# Designing a minibinder against a Flavobacterium TonB domain protein

The target is a TonB C-terminal domain-containing protein from Flavobacterium, possibly just one domain of it.

Target sequence: MKTLLFFLVILSQYCIAQSPKPFETCRKTITYTVDDWVLRKKVGMDLTIPFSNPKFGGGVEELKKYFKANSLSNSNTFRILIGFIVNCKGQIGDFQIVSDEIGDLVILSEQVLEIVKKMPRKWKPATSKEGKPVDSYQVIQFTIIKGKFRDVEYK

The starting design is an 89-residue minibinder: MKDYRYKAQRVDNEVWNAGLQALEFAIEQGKKYFGKELTDEQLDKLYEYYKEKFKENIDKLEEYPDDEFQEKLVELLVEIFKEAIKEVQ

Co-folded model of the target and the binder:
Amino acid sequence: MKTLLFFLVILSQYCIAQSPKPFETCRKTITYTVDDWVLRKKVGMDLTIPFSNPKFGGGVEELKKYFKANSLSNSNTFRILIGFIVNCKGQIGDFQIVSDEIGDLVILSEQVLEIVKKMPRKWKPATSKEGKPVDSYQVIQFTIIKGKFRDVEYK
Amino acid sequence: MKDYRYKAQRVDNEVWNAGLQALEFAIEQGKKYFGKELTDEQLDKLYEYYKEKFKENIDKLEEYPDDEFQEKLVELLVEIFKEAIKEVQ
């Protein structure tokens, strides 16, 4: 009885002390599904595009289904763009709002960002010409009408 | 190197957001003056019209000189509003 209780206490402390591994790319340099002058200024002129873009399992219709099951706390109407990484293992991270929101839209943009962070783990990585999985930067455009997701588009 | 920003061109963002505001205004007028709530299917149809209308016109809008651009944008917004208000009547 005391040995089992001691063992359970040790296991609980081990679980508490162990933190989740932070999101990491597989390589130092990544590929990009989008190409614009701001991105080239930040990354460099030799921006690499993947041979095949990352995909959400089941396609964009499954992604739309996830977002349509969510709603915002307000009935606002707006467009927002969110960027994130899909790494070579299909993990997602490094989320950011990349459209220029100001004023009241800042709070709503944070709500959209939290919903994006909770996307199901169905992402498949981009691939190189040789078919190898690679890290990639993806941008998604969201259209919200009266607090509900109306459209989800890859950019 | 952690700044993975993508920035849509300013014209594209402003035009799309203005069009969404015109669409929202028509929907609100429908509720206010005609007592009409659109179903999700009707909203999807109206949004698809909006999306196609902007795709057809966005490249043309960018070809106008700066001093004509806003007038042409207003013409597009009025066209979107007129079609949307037909749906809510």

The binder's first helix lays N13, W16, N17, L20 and E24 along the target, mainly on the strand from T77 to R79. On its second helix, D40 and D44 form salt bridges with target R150, Y47 hydrogen-bonds to target T143 and D151, and K51 pairs with target D151 and E153.

All structures and effects here come from comparing computer predictions, not from measurement. Each mutant carries replacements in the binder and is judged against the parent, the best design so far.

## 1. Y6→F

Loop residue Y6 only grazes target D36. Which direction does predicted binding move with Y6→F?

Nowhere; it stays about flat. Phenylalanine rests against target D36, L39 and V98, but these contacts apparently add little.

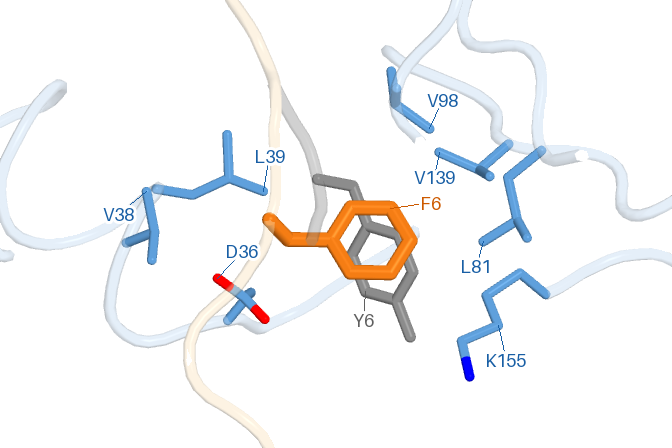
Y6→F near target D36, L39 and V98, with the old side chain gray, the new one orange and target residues blue. Only one of the repeated predictions is pictured each time, with dashes for its possible hydrogen bonds; a bond that most other predictions lack is treated as absent in the text.

## 2. D3→E and Y47→F

Loop residue D3 has no stable contact, while Y47 hydrogen-bonds to target T143 and D151 and also lies against I145 and R150. With both replacements, does the modelled binder hold on any differently?

Yes, it loses hold, and no reliable pose emerges. Phenylalanine lacks the hydrogen-bonding hydroxyl, a plausible cause, though this mutant cannot separate the replacements.

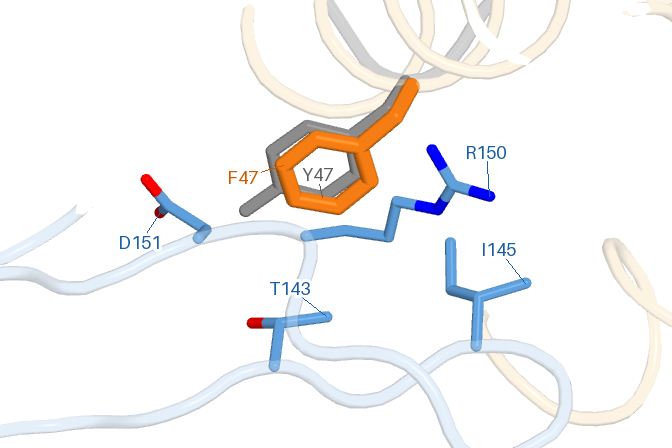
Y47→F with target T143, I145, R150 and D151.

## 3. K7→D

K7, also in the loop, makes no lasting contact. How would you describe the predicted impact of K7→D?

Negligible, most likely. Aspartate touches target V38, but charge seems unimportant here.

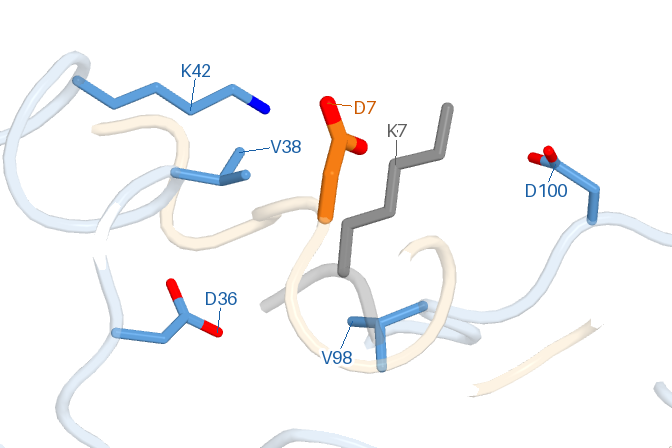
K7→D near target D36, V38 and K42.

## 4. E24→Q

E24 hydrogen-bonds to target T77 and leans on K146. What is the expected affinity change for E24→Q?

None to speak of. Glutamine keeps the T77 bond and leaves K146. As the pose shifts, binder D40 gains a salt bridge to target K148 and Y47 slips off target R150, changes that may cancel.

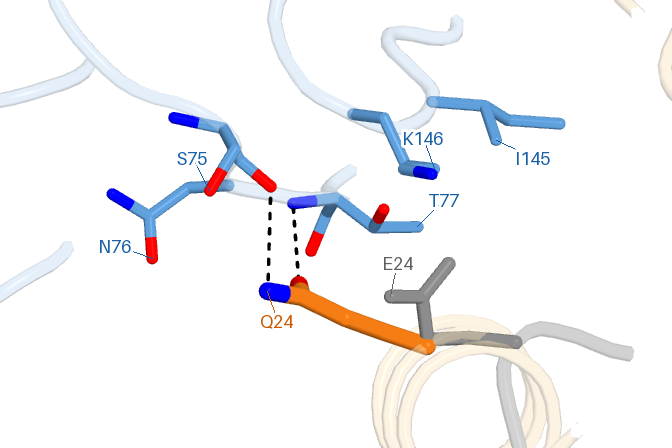
E24→Q with target T77 and K146.

## 5. D3→E

D3 has no regular partner on the target. Which way does predicted binding move with D3→E alone?

It stays about level. The pose shifts, but glutamate finds no partner either. This points to Y47→F as the cause of mutant 2's decline.

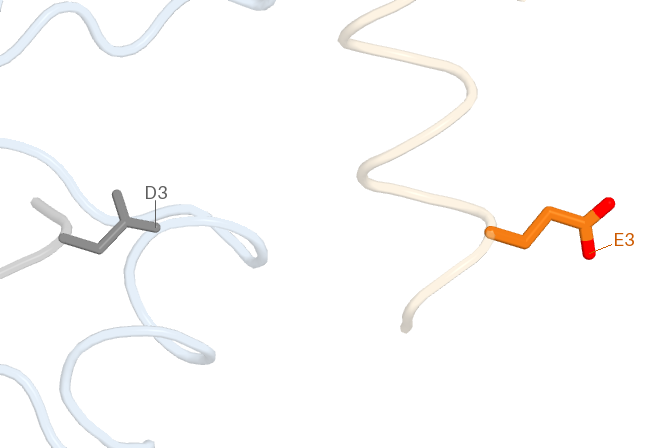
D3→E, with the old binder overlaid on the new pose and no target residue close enough to draw.

## 6. K51→M

K51, on the second helix, bridges target D151 and E153. Does K51→M change the modelled grip?

Yes, it weakens greatly, leaving no trustworthy pose. Methionine is similarly long but uncharged, so this acidic pair probably needs a positive partner.

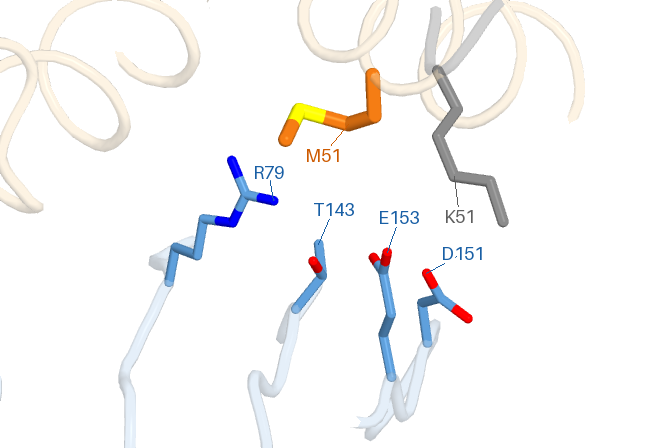
K51→M with target D151 and E153.

## 7. N13→H

N13, on the first helix, hydrogen-bonds to target R79. What impact is N13→H predicted to have?

A positive one. In a shifted pose, histidine bonds to target R79, including its backbone, and to E101, while touching S99. The ring probably helps by offering both polar atoms and a packing surface. This mutant becomes the parent.

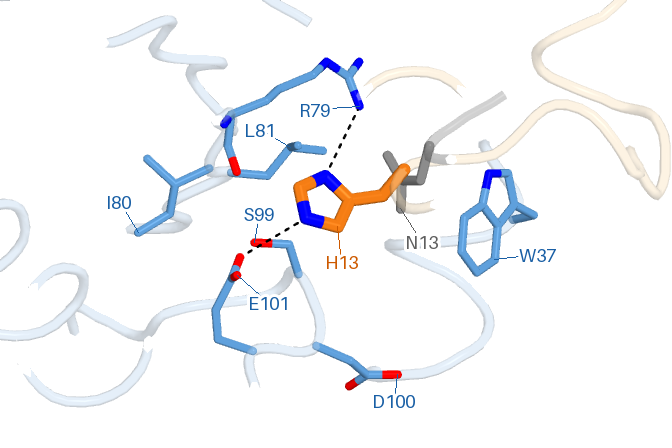
N13→H with target R79, S99 and E101.

## 8. R5→Q and A22→I

Loop residue R5 brushes target D35, D36 and W37; A22, on the first helix, has no stable contact. What affinity change is expected from R5→Q with A22→I?

An increase, and both are carried forward. Neither new residue steadily touches the target. Binder N17 settles against target R79 while H13 loses its bond to that backbone. The contacts do not explain the gain, and neither replacement can be credited alone.

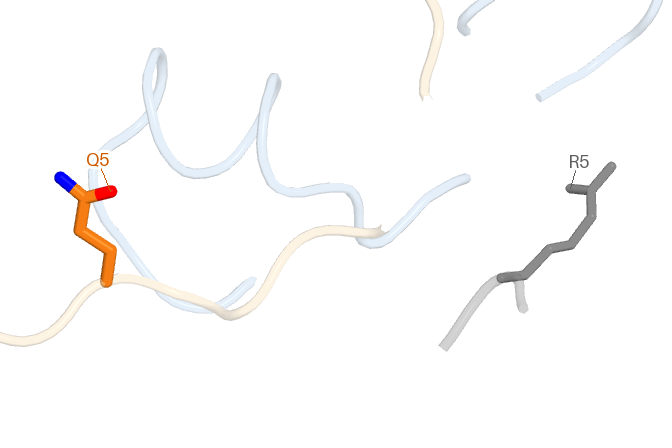
R5→Q, with the old binder overlaid on the new pose and no target residue within drawing range.

## 9. H13→N and L20→E

H13 bonds to target R79 and touches L81 and S99; L20, farther along the helix, lies on target F78, R79 and T143. Where does predicted binding go with H13→N and L20→E?

Sharply downward, with no dependable pose. Asparagine was tolerated in the starting design, so suspicion falls mainly on putting a charge into leucine's packing site, though that is not tested alone.

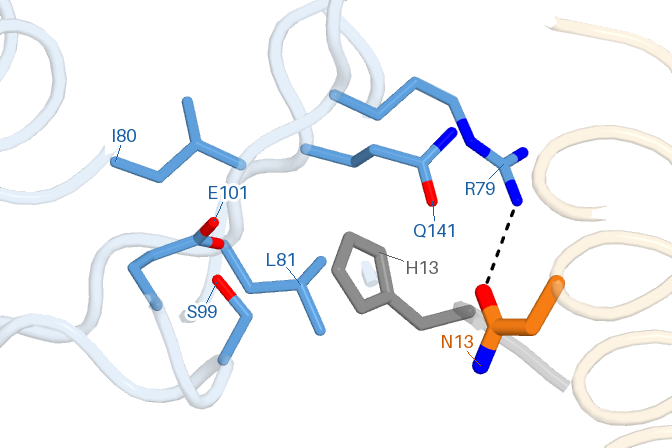
H13→N with target R79, L81 and S99.

## 10. E24→D

E24 bonds to target T77 and now forms a salt bridge with K146. With E24→D, does the modelled binder hold on differently?

Yes, it holds on better, and becomes the parent. Aspartate makes the same contacts, so they do not explain the gain; perhaps the shorter acid gives up less flexibility in making them.

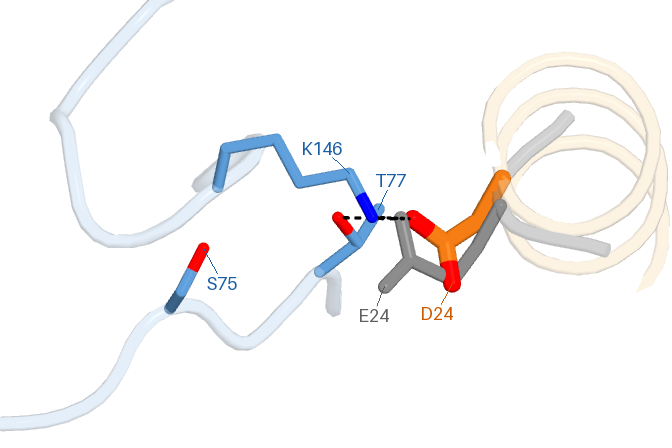
E24→D with target T77 and K146.

## 11. L23→E

L23, on the first helix, just reaches target I145. How would you describe the predicted impact of L23→E?

Strongly negative; no convincing pose remains. So slight a contact hardly explains this. A charge may be unwelcome beside the hydrophobic I145, or leucine may support the binder's own fold.

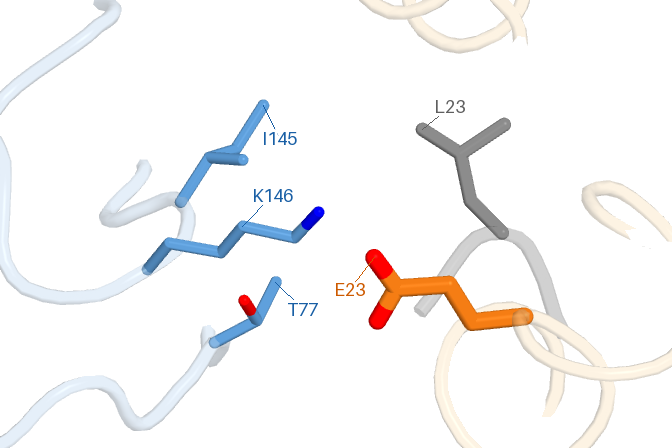
L23→E near target T77, I145 and K146.

## 12. Y6→H and W16→Y

In this parent, Y6 bonds to the backbone of target D35 and nestles against D36, W37 and R40. W16, on the first helix, rests on target R79. What affinity change is expected from Y6→H with W16→Y?

A large decrease. The pose shifts and histidine keeps only W37. Tyrosine stays on R79 and adds a bond to target T143, but binder A8 and N17 lose packing. Either smaller ring could be responsible.

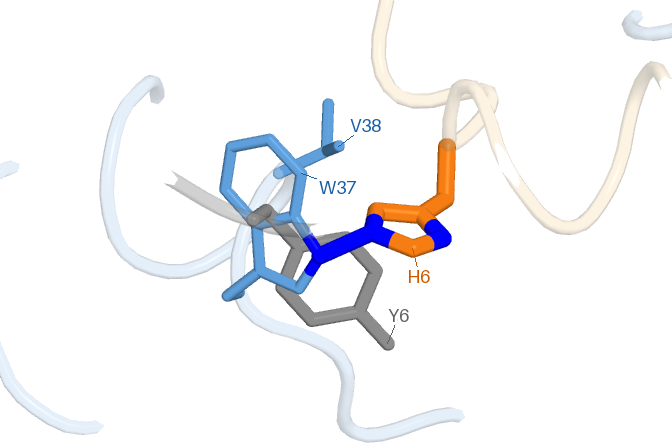
Y6→H near target W37 and V38, with the old binder overlaid on the new pose.

## 13. L20→V

L20 now spans target T77, F78, R79, T143 and I145. Which direction does predicted binding move with L20→V?

Far downward. Valine misses T143 and I145, the pose shifts, and binder H13 loses its bond to R79. Being hydrophobic seems insufficient without leucine's reach across both strands.

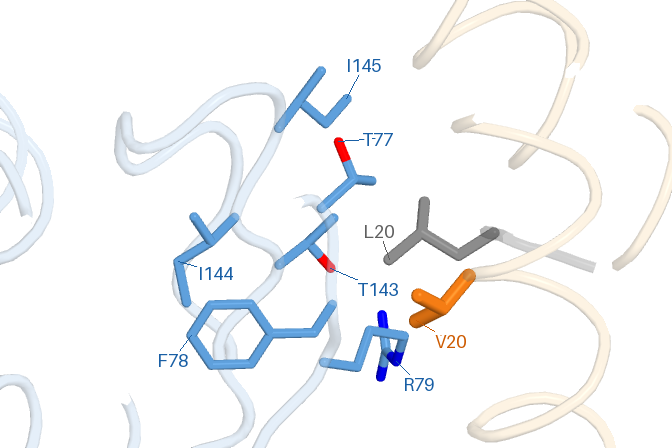
L20→V with target T77, F78, R79, T143 and I145.

## 14. N17→D

N17, on the first helix, bonds to the backbone of target R79 and packs against that residue. Does N17→D alter the modelled hold?

Yes, it loosens. Aspartate keeps the backbone bond but loses the packing, and binder A8 leaves target W37. Despite some new contacts elsewhere, a neutral amide appears to fit better than an acid, even beside arginine.

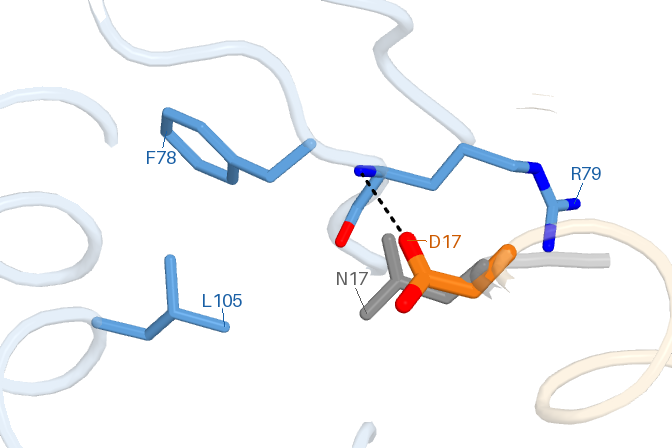
N17→D with target F78, R79 and L105.

## 15. D40→T

D40, on the second helix, forms salt bridges with target K148 and R150. What is the predicted impact of D40→T?

Heavily negative. Threonine scarcely reaches R150, the pose shifts, and binder Y6, I27 and L43 lose contacts. The acid probably anchors this helix to the basic patch.

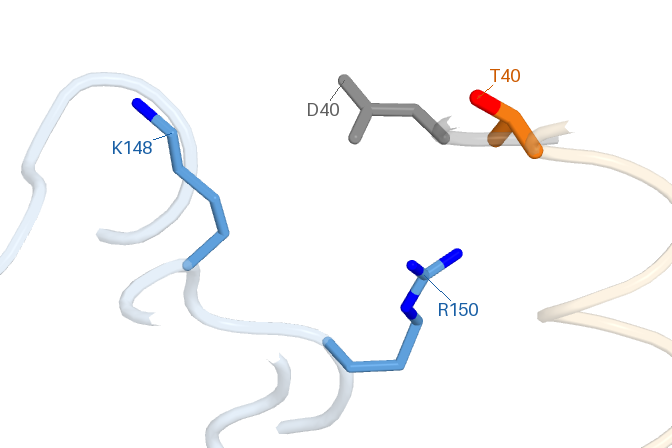
D40→T with target K148 and R150.

## 16. W16→Y and D44→E

W16 lies on target R79, and D44, on the second helix, pairs with target R150. What is the expected affinity change for W16→Y with D44→E?

A steep decrease. Both contacts survive, but the pose shifts, and binder D40 parts from target K148 and L43 from R150. W16→Y also appears in mutant 12, which makes it a suspect, though the longer acid could displace its neighbours too.

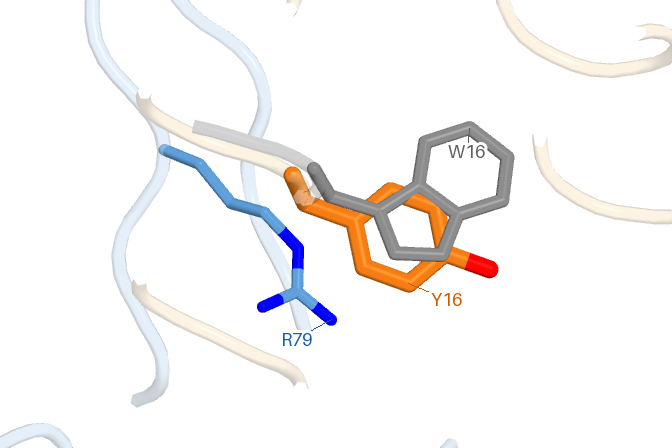
W16→Y with target R79.

## 17. H13→K and K51→Y

H13 sits against target R79, L81 and S99, and K51 bridges target D151 and E153. Which way does predicted binding move with H13→K and K51→Y?

Steeply downward, with no credible pose. Losing the charge at 51 echoes mutant 6, and lysine at 13 may also repel R79; their shares cannot be separated.

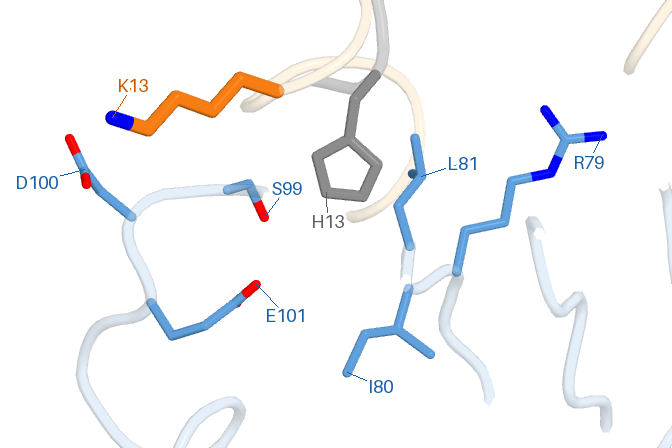
H13→K with target R79, L81, S99 and E101.

## 18. Q5→R and D24→E

Q5 has no stable contact, while D24 engages target T77 and K146. With Q5→R and D24→E, both starting residues, does the modelled hold change?

Yes, it weakens. Arginine touches target W37, but glutamate keeps T77 without the K146 salt bridge, and binder Y6, A8 and N17 lose packing. This fits the preference for aspartate in mutant 10, although arginine may contribute.

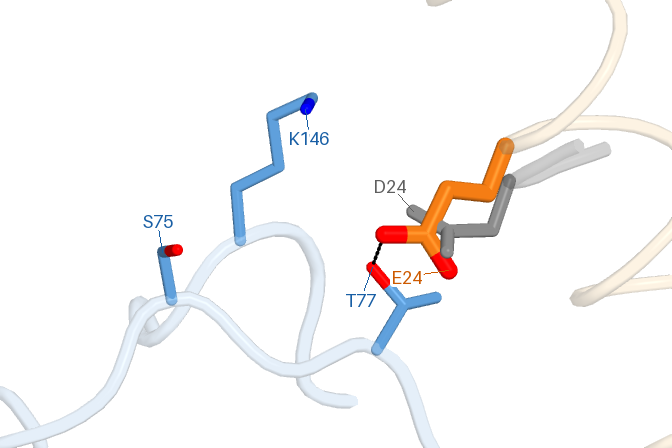
D24→E with target S75, T77 and K146.

## What does this target want from a binder?

The best design is mutant 10, carrying R5→Q, N13→H, A22→I and E24→D. It has a confidently modelled interface and is predicted to bind far better than the start.

Final sequence: MKDYQYKAQRVDHEVWNAGLQILDFAIEQGKKYFGKELTDEQLDKLYEYYKEKFKENIDKLEEYPDDEFQEKLVELLVEIFKEAIKEVQ

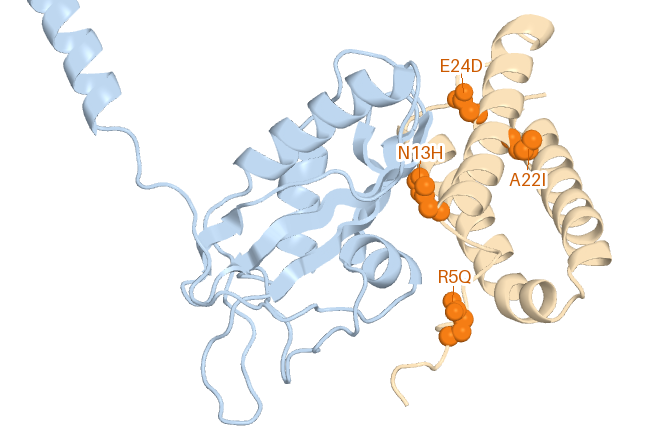
The final complex, with the target pale blue, the binder pale orange and side chains that differ from the start as orange spheres.

Around target R79, the predictions favor histidine at binder position 13, neutral asparagine at 17 and, less certainly, tryptophan at 16. They favor leucine at 20, long enough to reach target T143 and I145, and leucine at 23 beside it.

They also favor complementary charges: a short acid at 24 for target K146, aspartates at 40 and 44 for the K148 and R150 patch, and lysine at 51 for D151 and E153. Tyrosine at 47 probably needs its hydroxyl. In the loop, binder Y6 and A8 rest against target W37, while positions 3 and 7 tolerate the replacements tried.

The predictions argue against shortening L20, putting acids at 17 or 23 and probably 20, and removing the charge from D40 or K51.